User: The target is a bacterial DUF6948 domain-containing protein.

Target sequence: MIGKTCIIRTNSAGVFLGTVKERKGKEVLLTDARRIWYWDGAATLSQLANEGTSKPGNCKFPAPVAEVLLTEAIEIIPATEAAIASIAAVPAWKK

Starting nanobody, numbered sequentially like the target: EVQLVESGGGLVQAGGSLRLSCVASGIAVGDNNLAWYRQPPGNERDWVATIVGEKLYYADSVKGRFTVSRDNAKNTLYLQMNSLEPEDTATYYCWDYNTKIWGQGTLVTVSS

Co-folded model of the target and the binder:
């Protein structure tokens, strides 16, 4: 997983896409990380990781952050290049 | 009204090169996230490449052979295709992620 861009579900902090820099127990340090606050256009995180979104305009993904330490990751799914490109292309959600 | 118009397709021998153009109107190519897709005969549209800002993403099947670029002065997205193979035969489409508009496509046929 180190060096791969993955979708990470956390126990209580939601879902992220990011490049795994470090892992220690349940902790995951992500670089170039983007929160997946709400997604549409994929039935599951598995589909999102394999294919990306068919409805990028309906997704709510904030702008990426340079690093985030996730303190309780519960699943880590490597994303395909197509999915990474699809997610990266979702416009930044902000208020 | 947003429009994307592809051109530059044609018949080319295996090993050859083509450059496709996607001319945009109603959006600025430099301000939008854009992609190339292709639809082989009798198949679904497959993702080829995406540009987001200065970041470029490529399908594994085209990495090292295809290059995406843009010319903001001409409001045009390009796909440079080198070392073409018969399996690259498809109708190529330009796609804008922001407006969800497709171009009409340009046919590329790669012969043995």

All structures and binding effects here are predictions from computer models, not measurements.

What does K55→H do in the nanobody's CDR2?

Advisor: The lysine only grazes target D32. Replacing it is predicted to impair binding severely, and no reliable pose emerges. Losing a positive charge near that aspartate may matter, but so faint a contact hardly explains the effect.

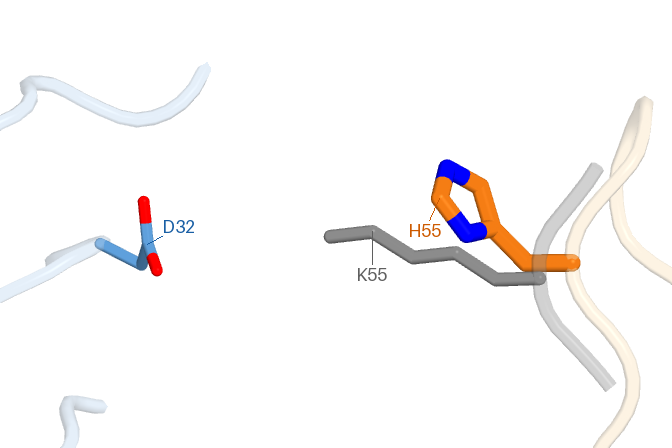
K55→H beside target D32, with old side chains gray, new ones orange and target residues blue. Only one of the repeated predictions is pictured each time, with dashes for its possible hydrogen bonds; the text goes by what most predictions agree on, which may be fewer bonds.

User: What about V52→F with Y57→W, also in CDR2?

Advisor: V52 rests on target A88 and A89, and Y57 covers target I84, A85 and A88. The pair is predicted to impair binding greatly, leaving no dependable pose. One or both larger side chains may be too bulky against this helix.

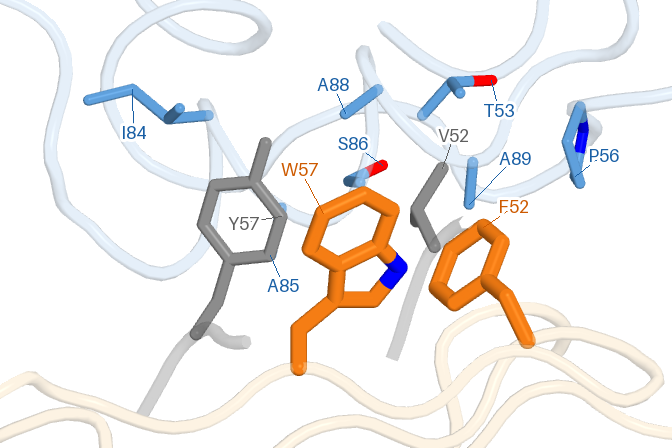
V52→F and Y57→W with target I84, A85, A88 and A89.

User: And K100→T in CDR3, where the lysine brushes target G57 and N58?

Advisor: This is predicted to improve binding and becomes the running best. T100 lightly touches target P56, and binder Y97 gains contact with target S86, although binder K63 loses its salt bridge to target E81. Removing a positive charge near target K55 may help.

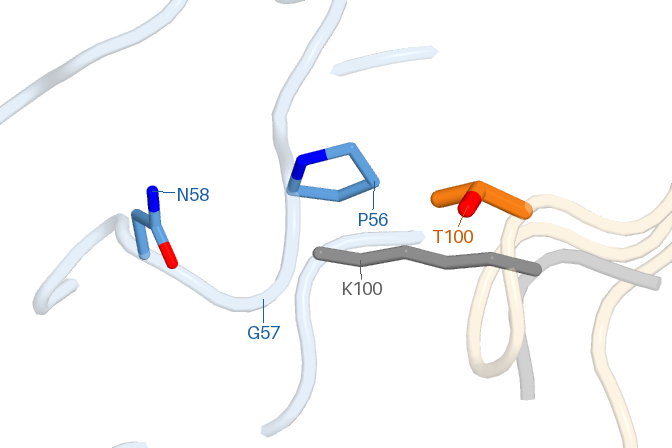
K100→T with target P56, G57 and N58.

User: How does Y57→N with T100→M fare from there?

Advisor: Y57 covers the target helix, while T100 just reaches target P56. Predicted binding is heavily impaired. M100 lies against target K55, P56 and G57, but N57 makes no lasting contact, binder T50, V52 and Y97 each lose one, and binder D60 nears the like-charged target E81. Losing the aromatic ring is a plausible cause, though it is not isolated.

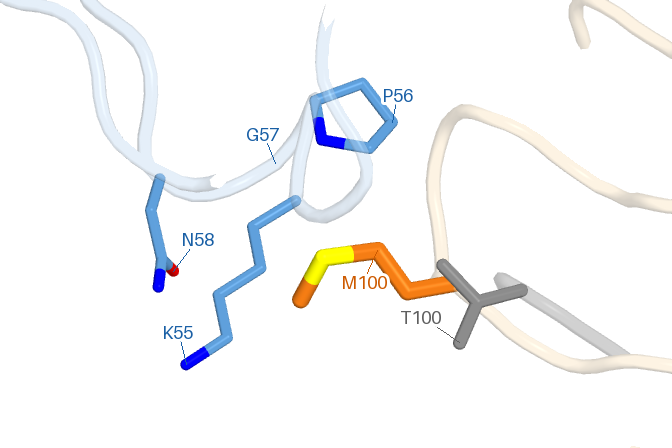
T100→M with target K55, P56 and G57.

User: What happens with L56→T and T100→E?

Advisor: L56, in CDR2, has no stable target contact, and T100 skims target P56. Together the substitutions are predicted to improve binding, so both enter the running best. T56 stays off the interface, while E100 sits against target K55 and P56 and hydrogen-bonds to the target's G57 backbone. That suggests glutamate contributes, although threonine's share is unknown.

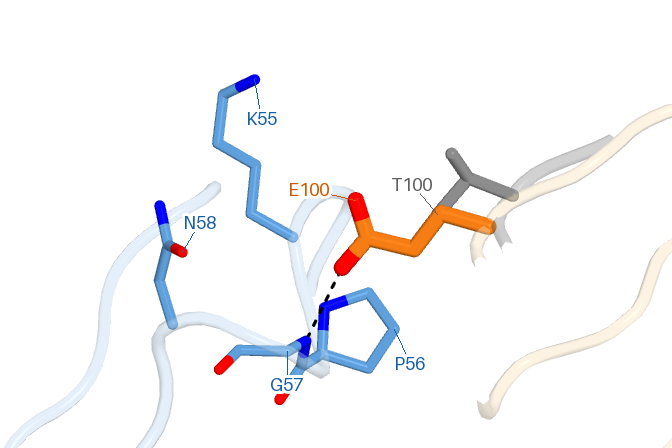
T100→E with target K55, P56 and G57.

User: Suppose N33→D in CDR1 comes with E100→K?

Advisor: N33 touches target A89 and hydrogen-bonds to its backbone, while E100 holds target K55 through G57. The variant is predicted to impair binding sharply, with no trustworthy pose. Aspartate lacks asparagine's hydrogen-bond donor, and lysine puts positive charge near target K55. Either could be responsible.

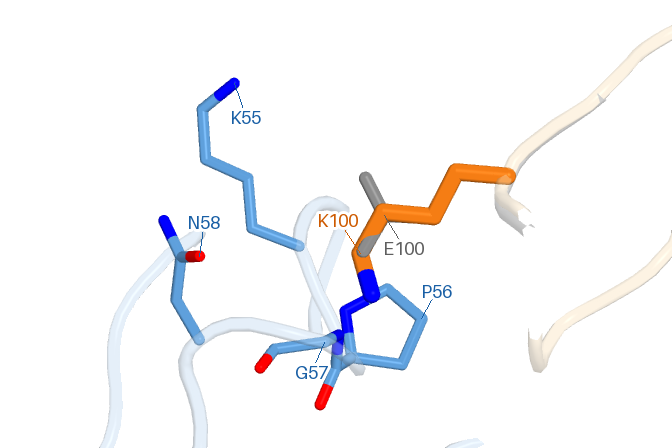
E100→K laid onto the earlier pose, with target K55, P56 and G57.

User: What about L34→Y in CDR1 and W95→Y in CDR3?

Advisor: L34 makes no consistent target contact, and W95 leans on target P56. The predictions show improved binding, and both are carried forward in the running best. Y34 remains out of contact and Y95 only brushes target S54 and P56, so the contacts do not explain the gain.

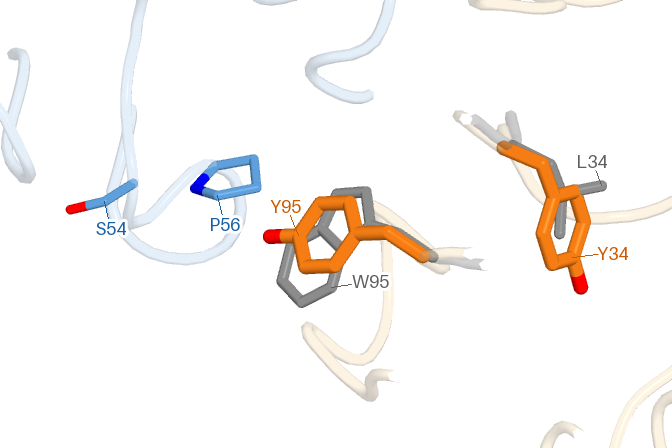
L34→Y and W95→Y with target S54 and P56.

User: And N33→S with N98→D?

Advisor: N33 hydrogen-bonds to the target's A89 backbone, and N98, in CDR3, grazes target P91. This combination is predicted to impair binding. D98 keeps its light contact, while S33 touches target A89 without the hydrogen bond. Serine may be too short, though the added charge could also contribute.

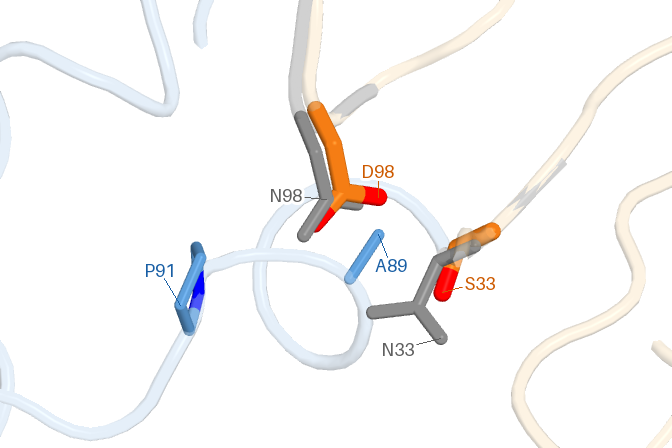
N33→S and N98→D with target A89 and P91.

User: How about Y57→R with E100→L?

Advisor: Y57 spans target I84, A85 and A88, and E100 engages target K55 through G57. A large impairment of binding is predicted. R57 and binder V52 both miss target A88, and L100 retains only target P56. Arginine probably suits the nonpolar helix poorly, and leucine's side chain cannot hydrogen-bond.

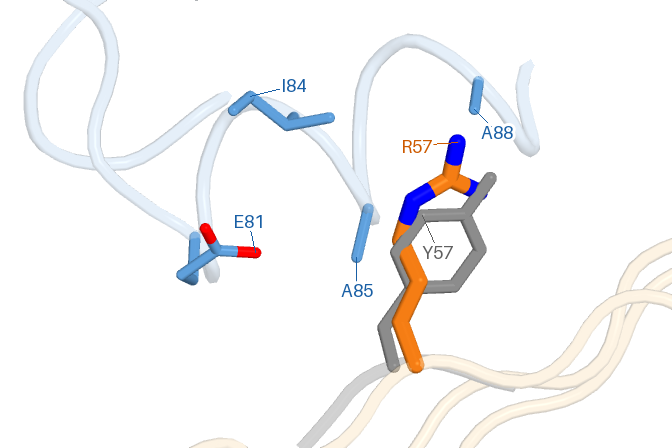
Y57→R with target E81, I84, A85 and A88.

User: What do Y95→K and Y97→R do in CDR3?

Advisor: Y95 skims target S54 and P56, while Y97 nestles against target P56, S86 and A89. They are predicted to impair binding drastically, and the pose becomes uncertain. Two flexible, positive side chains likely make poor replacements for rings on this surface near target K55.

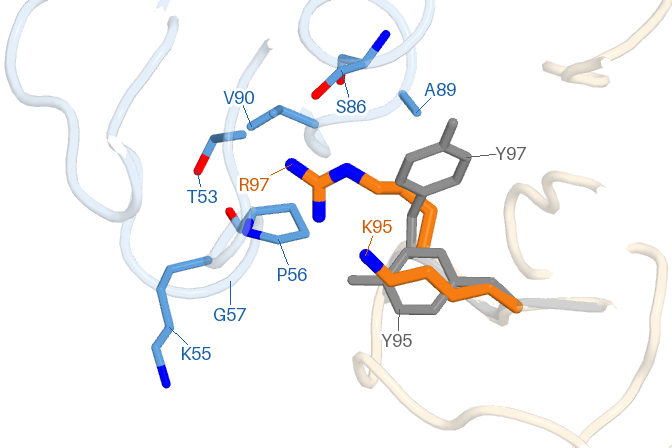
Y95→K and Y97→R laid onto the earlier pose, with target K55, P56, S86 and A89.

User: And Y95→R with Y97→N, replacing those same tyrosines around target P56?

Advisor: Here too, binding is predicted to be greatly impaired. The nanobody adopts a different pose, with N97 against target P91 and R95 just reaching it. One or both rings may help position CDR3.

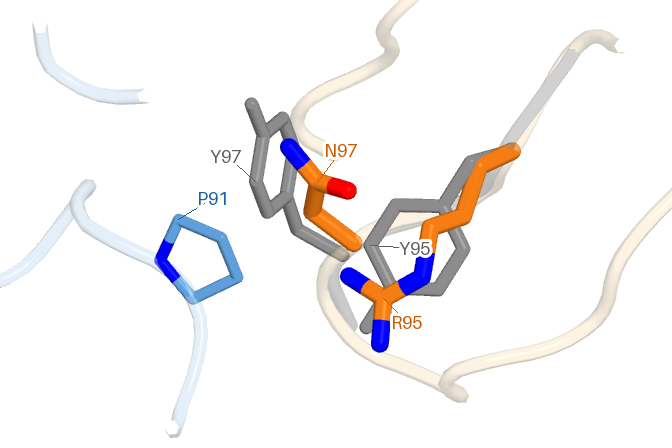
Y95→R and Y97→N near target P91, with the old binder laid onto the new pose.

User: What about V52→A with Y57→F?

Advisor: V52 contacts target A88 and A89, and Y57 contacts target I84, A85 and A88. Predicted binding is essentially unchanged, so the running best stands. F57 keeps all of tyrosine's partners, A52 keeps only target A89, and binder K55 gains a salt bridge to target D32. The ring at 57 seems to matter more than its hydroxyl.

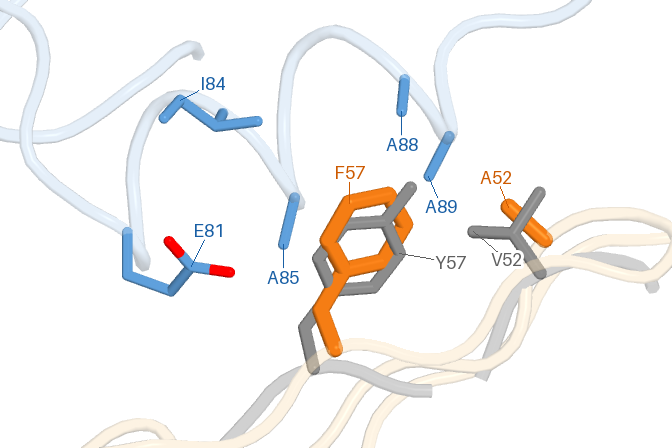
V52→A and Y57→F with target I84, A85, A88 and A89.

User: And Y58→H, at a CDR2 position that grazes target E81?

Advisor: It is predicted to leave binding about the same and is not carried forward. Histidine makes the same faint contact, consistent with a peripheral position.

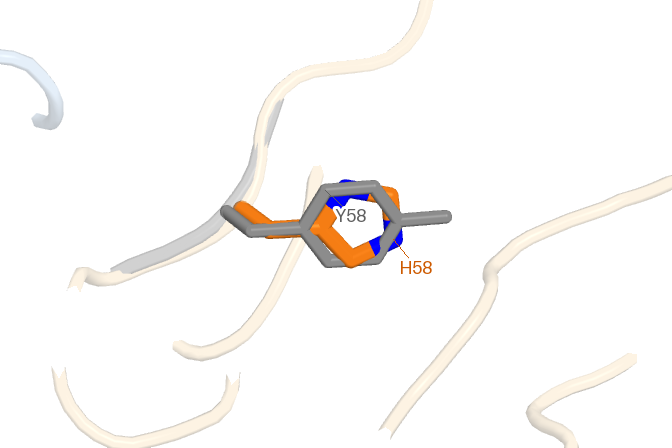
Y58→H, with no target residue close enough to be drawn.

User: What happens with Y58→F and Y97→S?

Advisor: Y58 brushes target E81, and Y97 meets target P56, S86 and A89. The variant is predicted to impair binding. F58 keeps the marginal contact. S97 touches target A89 and hydrogen-bonds to its backbone but loses target P56 and S86, suggesting that the bond cannot replace the ring's broad coverage.

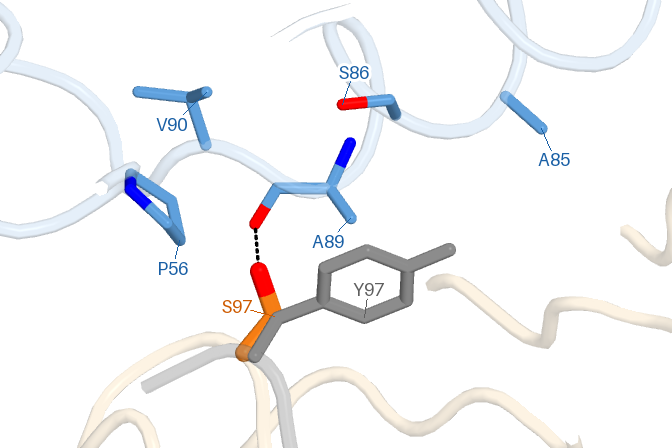
Y97→S with target P56, S86 and A89.

User: How does T50→I in CDR2 fare with E100→D?

Advisor: T50 sits on target A85, and E100 reaches target K55 through G57. The pair is predicted to impair binding strongly. The pose shifts: I50 touches target A85 and A89, D100 merely grazes target G57, and binder N33, W47 and V52 each lose a contact, although binder K63 regains its salt bridge. Isoleucine may crowd the helix, or aspartate may be too short.

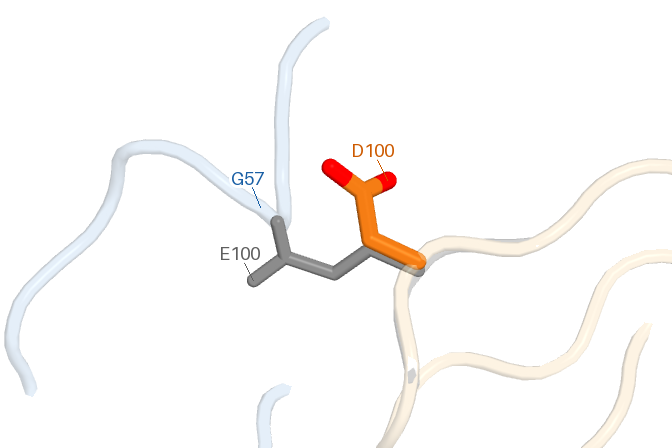
E100→D near target G57, with the old binder laid onto the new pose.

User: And E100→Y alone?

Advisor: E100 lies against target K55 and P56 and hydrogen-bonds to the target's G57 backbone. Tyrosine is predicted to impair binding. It keeps all those contacts, so they do not explain the loss. Glutamate's negative charge near target K55 may be the difference.

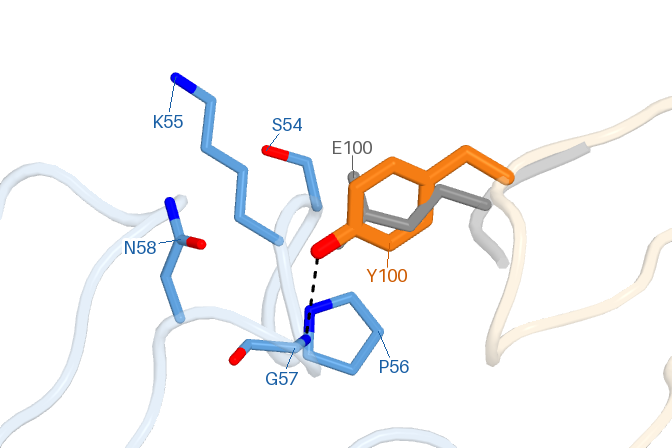
E100→Y with target K55, P56 and G57.

User: Which design is best overall, and what does this target want?

Advisor: The best carries L34→Y, L56→T, W95→Y and K100→E. It is predicted to improve binding greatly over the start, with a confidently modelled interface.

Final sequence: EVQLVESGGGLVQAGGSLRLSCVASGIAVGDNNYAWYRQPPGNERDWVATIVGEKTYYADSVKGRFTVSRDNAKNTLYLQMNSLEPEDTATYYCYDYNTEIWGQGTLVTVSS

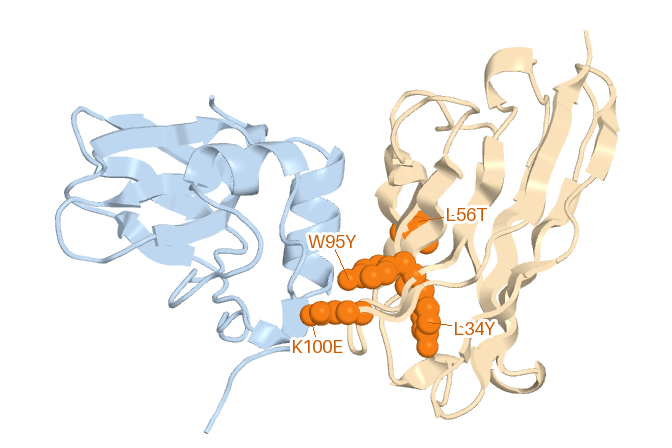
The final complex, with the target pale blue, the binder pale orange and side chains that differ from the start as orange spheres.

The predictions favor close coverage of the target's alanine-rich helix from E81 to A89, plus a hold on target K55 through G57. On the binder, framework W47 covers target E81, A82 and A85, compact side chains suit 50 and 52, and tyrosine or phenylalanine suits 57. N33 supplies a backbone hydrogen bond, Y97 bridges target P56 and the helix, and glutamate at 100 appears to combine suitable reach and charge.

The predictions also favor keeping binder K55 and the Y34/Y95 pair, for reasons the contacts leave unclear, while binder position 58 tolerates histidine. They argue against extra bulk at binder 50, 52 and 57, trading the rings at 57, 95 and 97 for small polar or positive side chains, and lysine at 100. Most of these warnings come from paired substitutions, so individual contributions remain uncertain.